# Recognition of the OmpA-like domain of porin F by a nanobody

Target, the OmpA-like domain of outer membrane porin F from Pseudomonas aeruginosa: AVAEVVRVQLDVKFDFDKSKVKENSYADIKNLADFMKQYPSTSTTVEGHTDSVGTDAYNQKLSERRANAVRDVLVNEYGVEGGRVNAVGYGESRPVADNATAEGRAINRRVEAEVEAEA

Starting binder, a nanobody (VHH): QVQLVESGGGLVQAGGSLRLSCAASGFNFPISNMGWYRQAPGKQRELVAAINFLGYTDYGDSVKGRFTISRGNAKNTVYLQMNSLSVEDTAVYYCARIYGFRRGQLGESSVDYWGQGTQVTVSS

In silico complex, binder last:
């Protein structure tokens, strides 16, 4: 069967230079976990992103840590099977807004989820 | 084949209501982001309302509080309830499947399939 893929931005907040998921961010993660439990053929790749401030290497590792923090909430807090959740970081390489403005940088500091299921 | 078939359009007097439906087929509807866009004569096609597979919604500023998007995953259908209609709501309304859902950033480039559209005409 052909896998179907859909993307959603999770509203996940981090303090500056931190990878701890803030308490007000758990709702989107819980809703994704509940969805995956309802649809057991799904898997997800959690994608971390940064703005352009800092080196590429630093931002790569920060984005990886942020993605893994969200994965850990899905798996450890909400019980999604670990084999169904991947985490990757893209550092600053995939902006969706203008890094020249503070507003654009805030938009780029984000976590997205790519959800895949058998058709 | 992906198909999106709109229904429920027509003529309505200002202040009235309409409910649009979009029947979807050819894809796994519960794991989809869906939306309604509209195009008035001489204007760009714009977001009206969108709903992601987790149930979160985004609305165009001009319709907030008046329009409600919802989905029925068992019926593979997305709905648009339109209340308090005015002449400015006259447009062709399109059902759309949205690949990437980013709140506040749901222009036409987010859409990977369009329906044929249904005309809504609001008379004064």

The site centred on target residues E4 to Q9, a strand, and a neighbouring helix bearing D28, N31, L32 and F35. The binder's CDR3 hydrogen-bonded to the strand's backbone, while CDR1 and CDR2 covered a hydrophobic patch that included target V6, V8, F35 and V115.

All structures and outcomes here were predicted, and none was measured. Residues are numbered sequentially along each chain, not by an antibody scheme. Each design made substitutions in the parent sequence, the best binder up to that point, and was compared with it.

## 1. N33I

With N33I in CDR1, computed binding went down sharply. The asparagine had rested against target V6 and hydrogen-bonded to the backbone of target R7. Isoleucine's side chain cannot form that bond, a plausible cause of the loss, although the new complex was too uncertain to interpret. The parent sequence was kept.

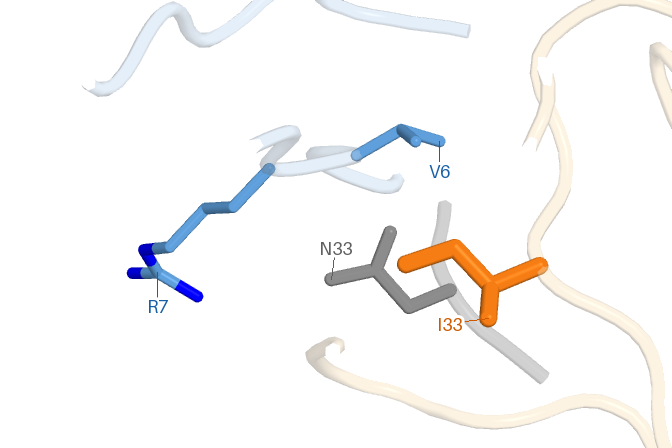
N33I is shown with the old side chain in gray, the new one in orange, and target V6 and R7 in blue. Only one of the repeated predictions is pictured each time, with dashes for its possible hydrogen bonds; a bond that most other predictions lack is treated as absent in the text.

## 2. N33Y and Y56H

The design combining N33Y with Y56H in CDR2 was probably less likely to bind, by the model, and was set aside. Histidine preserved the old tyrosine's hydrogen bond and packing with target D28. Binder Y33, however, found no stable partner, and the nanobody shifted. The lost bond to target R7 was again a suspect, though neither substitution was tested alone.

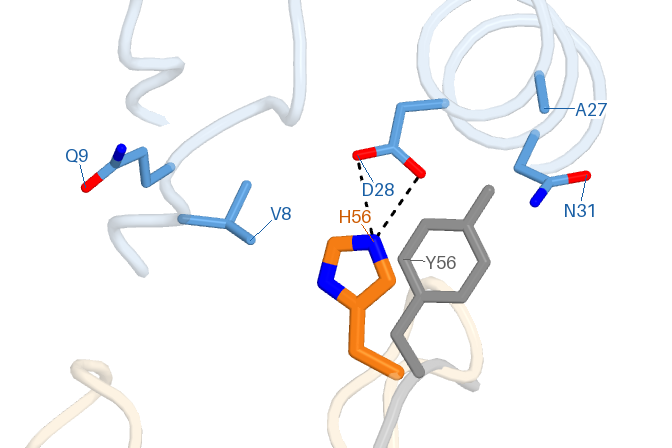
Y56H is shown with target V8, Q9, A27, D28 and N31.

## 3. I31L and S32D

I31L and S32D, both in CDR1, sent computed binding far down and were discarded. Binder I31 had fitted against target E4, F35 and A117, while S32 only grazed target V6. The new design could not be placed reliably. Either an altered hydrophobic shape or a charge beside a nonpolar patch might have been responsible.

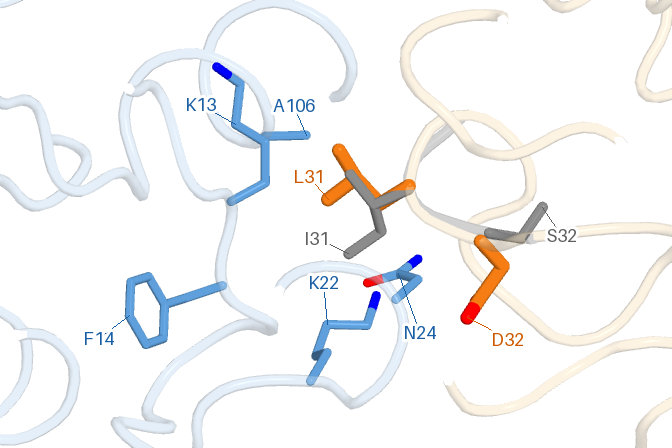
I31L and S32D are shown with the old binder laid onto the new pose, near target K13, F14, K22, N24 and A106.

## 4. R102E

After the charge reversal R102E in CDR3, computed binding went down. The arginine had formed a salt bridge with target E112, despite lying near target R7 and R110. Glutamate still touched target V96 but put a negative charge beside E112. That acidic partner apparently mattered more than the nearby positive charges, and arginine was retained.

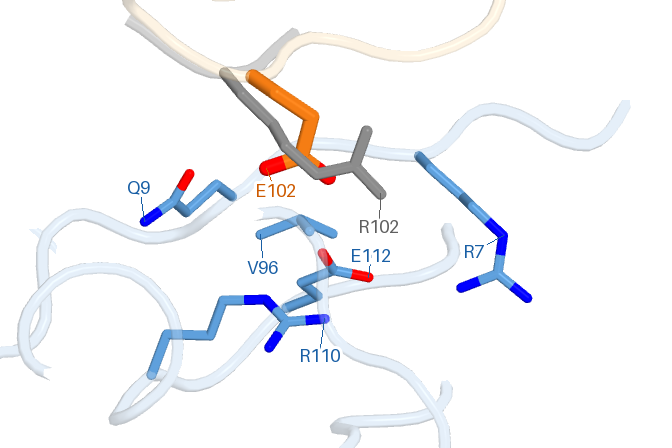
R102E appears among target R7, Q9, V96, R110 and E112.

## 5. F27I and N52M

F27I in CDR1 and N52M in CDR2 made the nanobody far less likely to bind, by the model. Binder F27 had only brushed target E4, and binder N52 had lain against target V8. No dependable complex emerged, so the contacts could not identify the cause. Neither substitution was kept.

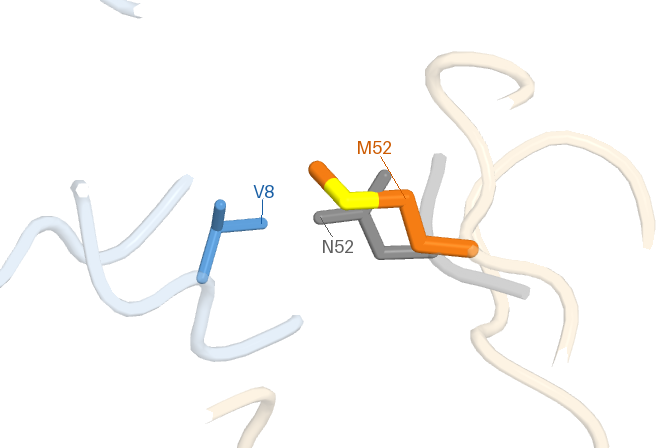
N52M is shown beside target V8.

## 6. N28K and Y99D

Computed binding stayed about level with N28K in CDR1 and Y99D in CDR3. Lysine kept the asparagine's contact with target E4, reached target A117 and A119, and hydrogen-bonded to the backbone of target E118. Aspartate retained the backbone bond to target R7 but lost the tyrosine's packing against target V5 and R7 and its hydrogen bond to E114. Gains and losses may have cancelled, and the parent sequence stood.

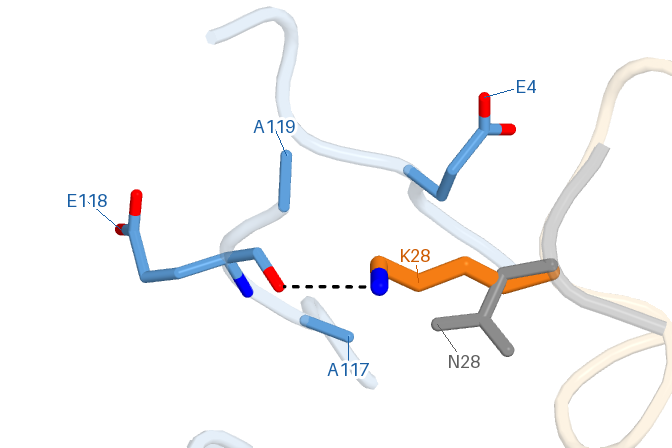
N28K is drawn with target E4, A117, E118 and A119.

## 7. P30Y

With P30Y in CDR1, computed binding went up. Proline had touched only target Y39, whereas tyrosine also reached target F35, and the adjacent binder I31 gained contacts with target V6 and V115. The larger ring probably covered this aromatic edge of the patch more fully, outweighing some lost CDR2 packing. This design became the parent sequence.

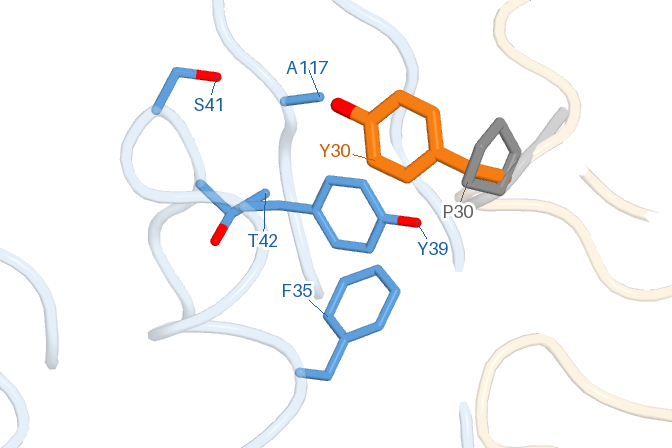
P30Y is shown with target F35, Y39, S41, T42 and A117.

## 8. Y99I and Q105I

The CDR3 pair Y99I and Q105I left the nanobody about as likely to bind, by the model, and was not adopted. Binder I99 kept the backbone bond to target R7 but lost the tyrosine's side-chain contacts with target V5, R7 and E114. Binder I105 settled against target V96, which glutamine had scarcely reached. The separate effects could not be resolved here.

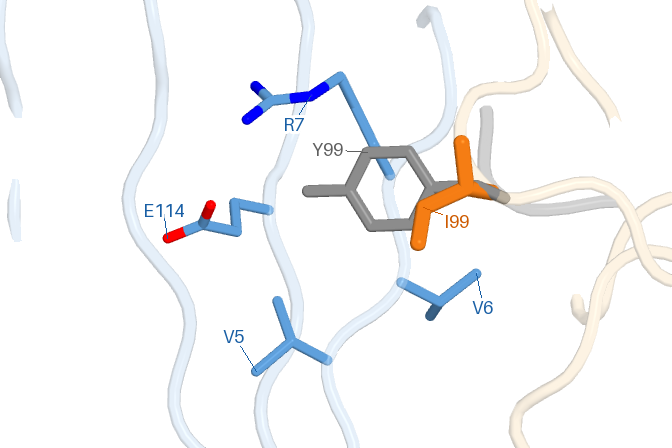
Y99I appears beside target V5, V6, R7 and E114.

## 9. Y30V and F101Y

When Y30V was combined with F101Y in CDR3, computed binding went down, and the parent sequence was kept. Valine still touched target F35 and Y39, and binder Y101 preserved the backbone bonds to target R7 and Q9 and the contact with V8. Elsewhere, binder I31 lost target E4 and F35, and binder Y99 lost its backbone bond to target R7. These indirect losses may explain the decline, but could not be assigned to either substitution.

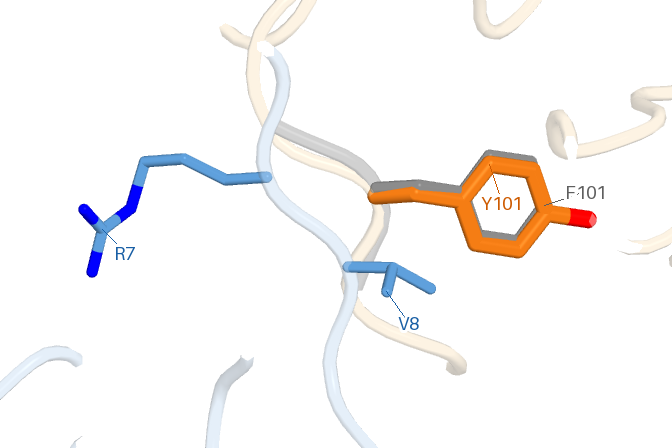
F101Y is shown with target R7 and V8.

## 10. G100T and F101Y

G100T and F101Y in CDR3 made the design more likely to bind, by the model, and both entered the parent sequence. Threonine lay against target R7, which glycine had hardly touched, while tyrosine maintained the phenylalanine's contacts with the strand. Binder R103 gained a salt bridge with target D11, although binder Y56 lost its bonds to the helix. Threonine may have added packing and restrained the loop, but it was never tested alone.

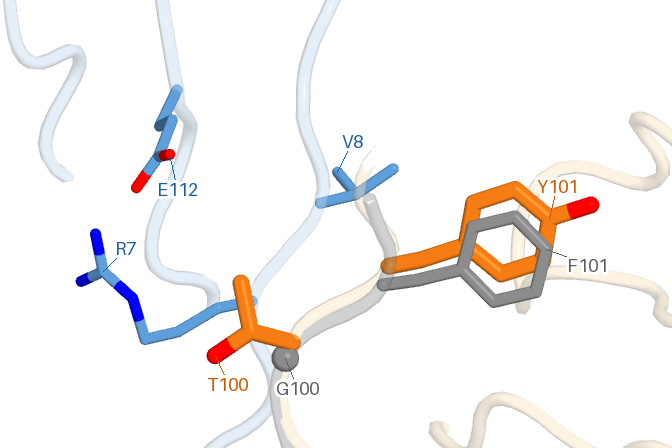
G100T and F101Y are drawn with target R7, V8 and E112.

## 11. Y30P and F53L

Y30P together with F53L in CDR2 left computed binding essentially unchanged, and the parent sequence stood. Proline kept target Y39 but gave up F35. Leucine met the same target residues as phenylalanine: V6, V8, F35 and V115. Both substitutions could have been neutral, or their effects could have offset each other.

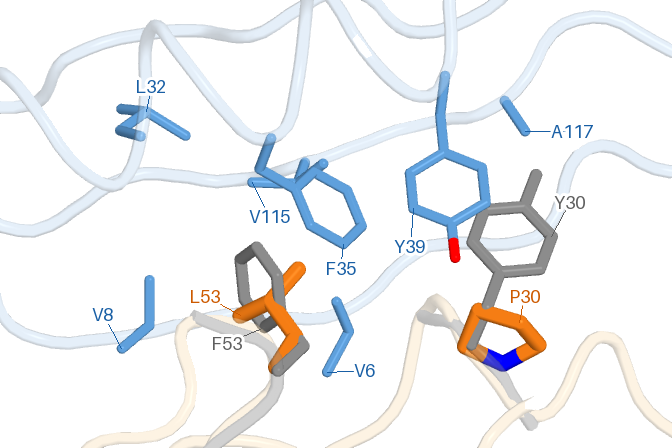
F53L and Y30P appear with target V6, V8, L32, F35, Y39, V115 and A117.

## 12. F53I

The F53I design was less likely to bind, by the model, and was dropped. Isoleucine still touched target V6, V8, F35 and V115, so its partners alone did not explain the result. Branching close to the backbone may have fitted the patch poorly. Among the surrounding changes, binder I31 lost target V6, and binder Y99 lost its packing against target R7.

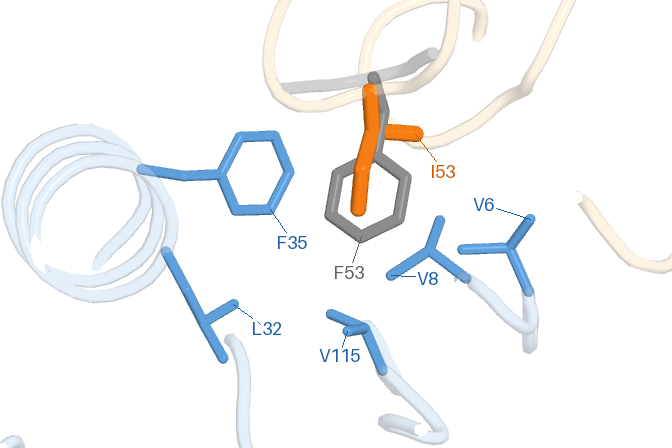
F53I is shown among target V6, V8, L32, F35 and V115.

## 13. Q105I

On its own, Q105I made little difference to computed binding. Glutamine's hydrogen bond to the backbone of target V96 gave way to nonpolar contacts with target V96 and I107. The exchange appeared roughly even, and glutamine stayed.

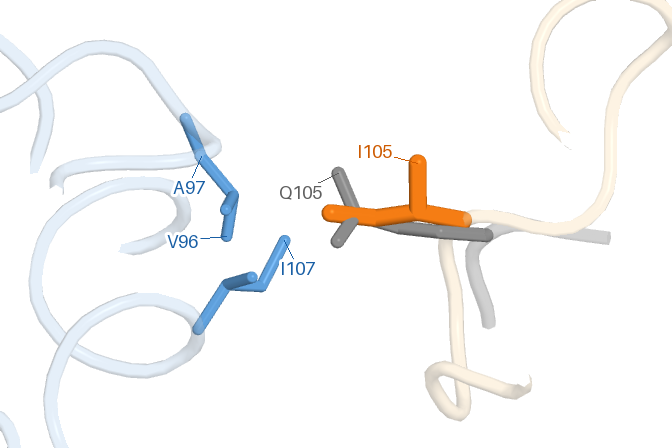
Q105I is drawn beside target V96, A97 and I107.

## 14. Y30P

With the reversion Y30P alone, computed binding went down slightly. Proline retained target Y39 but not F35, and binder I31 lost target V115. This partly undid the packing gained in design 7, supporting the inference that reaching F35 helped. Tyrosine was kept.

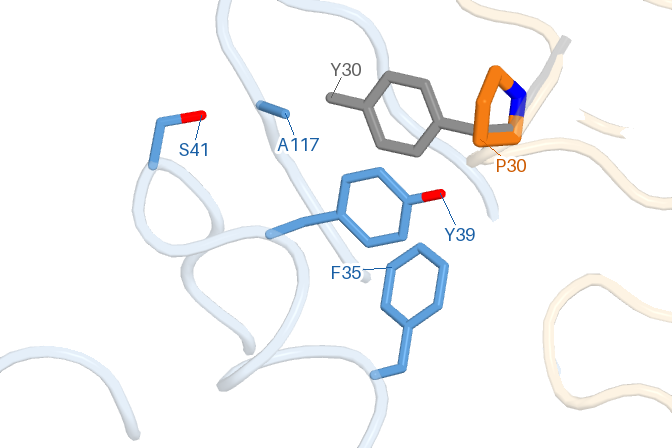
Y30P is shown with target F35, Y39, S41 and A117.

## 15. Y99I

Y99I by itself made the nanobody less likely to bind, by the model, and was not carried forward. The backbone bond to target R7 survived, but packing against target V5 and R7 was replaced by contact with V6. Binder I31 also lost target V6 and V115. The broad ring may have suited the strand better, though the level outcome of design 8 suggested that the cost depended on the surrounding sequence.

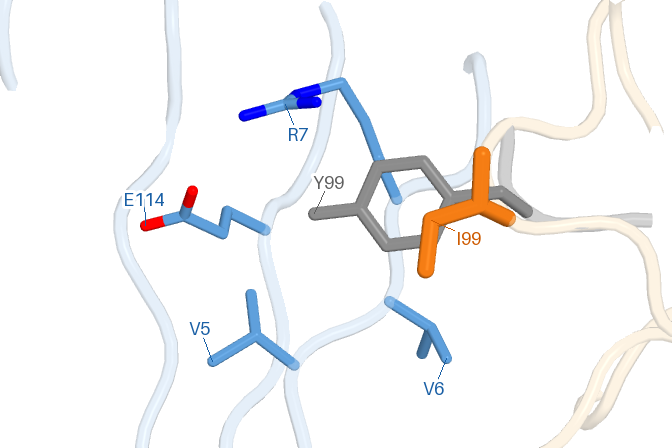
Y99I is drawn with target V5, V6, R7 and E114.

## 16. F53L

With F53L alone, computed binding went up slightly, and the design became the parent sequence. The contacts with target V6, V8, F35 and V115 were unchanged and did not explain the gain. Since isoleucine had fared worse with the same partners, shape probably mattered: leucine branches farther from the backbone. This small gain and the small cost of Y30P agreed with the level result of design 11.

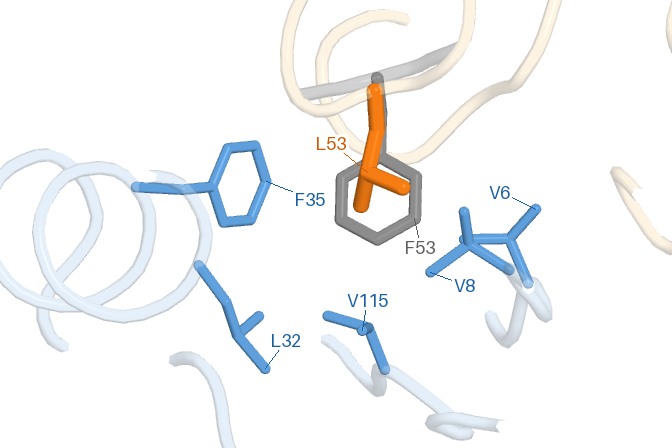
F53L appears among target V6, V8, L32, F35 and V115.

## 17. Y30V and Y99R

The design carrying Y30V and Y99R was about as likely to bind as the parent sequence, by the model, and did not replace it. Valine preserved the contacts with target F35 and Y39. Arginine kept the backbone bond to target R7, exchanging the tyrosine's packing there for a hydrogen bond to the backbone of target V5. Binder R97 gained a salt bridge with target E4, while binder R103 lost its bond to target Q9, so the changes may have balanced.

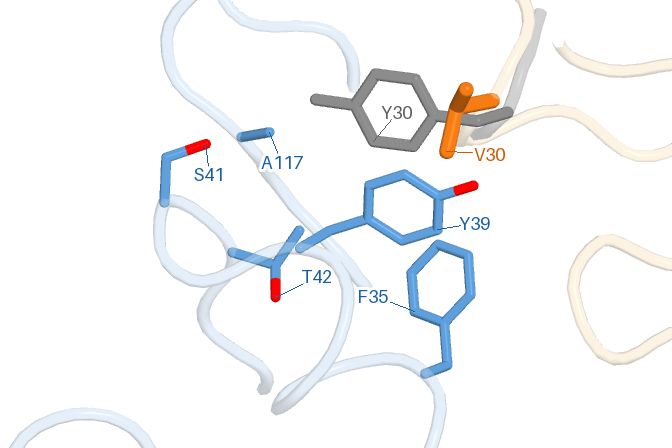
Y30V is shown with target F35, Y39, S41, T42 and A117.

## The final design and what the target favored

Design 16, carrying P30Y, F53L, G100T and F101Y, was the best overall. It was far more likely to bind than the starting nanobody, by the model, and its interface was predicted with confidence.

Final sequence: QVQLVESGGGLVQAGGSLRLSCAASGFNFYISNMGWYRQAPGKQRELVAAINLLGYTDYGDSVKGRFTISRGNAKNTVYLQMNSLSVEDTAVYYCARIYTYRRGQLGESSVDYWGQGTQVTVSS

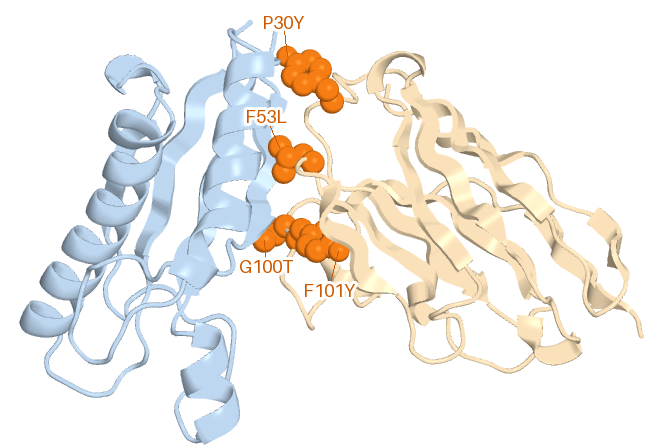
The whole final complex is shown with the target in pale blue, the binder in pale orange, and side chains that differ from the start as orange spheres.

The predictions favored backbone pairing with the target strand beside closely fitted hydrophobic packing. Binder positions 99 and 101 supplied backbone bonds to target R7 and Q9, with T100 and Y101 favored as a pair. Tyrosine was the safest choice at 99, where replacements held level only alongside another substitution. Over the hydrophobic patch, the preferred arrangement had a tyrosine at binder position 30 spanning target F35 and Y39 and a leucine at 53, supported by binder I31 and L54.

Among the polar contacts, the predictions favored a small hydrogen-bonding asparagine at binder position 33 and an arginine at 102 facing target E112. Binder R103, never varied, formed salt bridges with target D11 and D28, while position 105 accepted either glutamine or isoleucine. The predictions argued against isoleucine at 33 or 53, a negative charge at 102, and probably tyrosine at 33, as well as the pairs I31L with S32D, F27I with N52M, and Y30V with F101Y.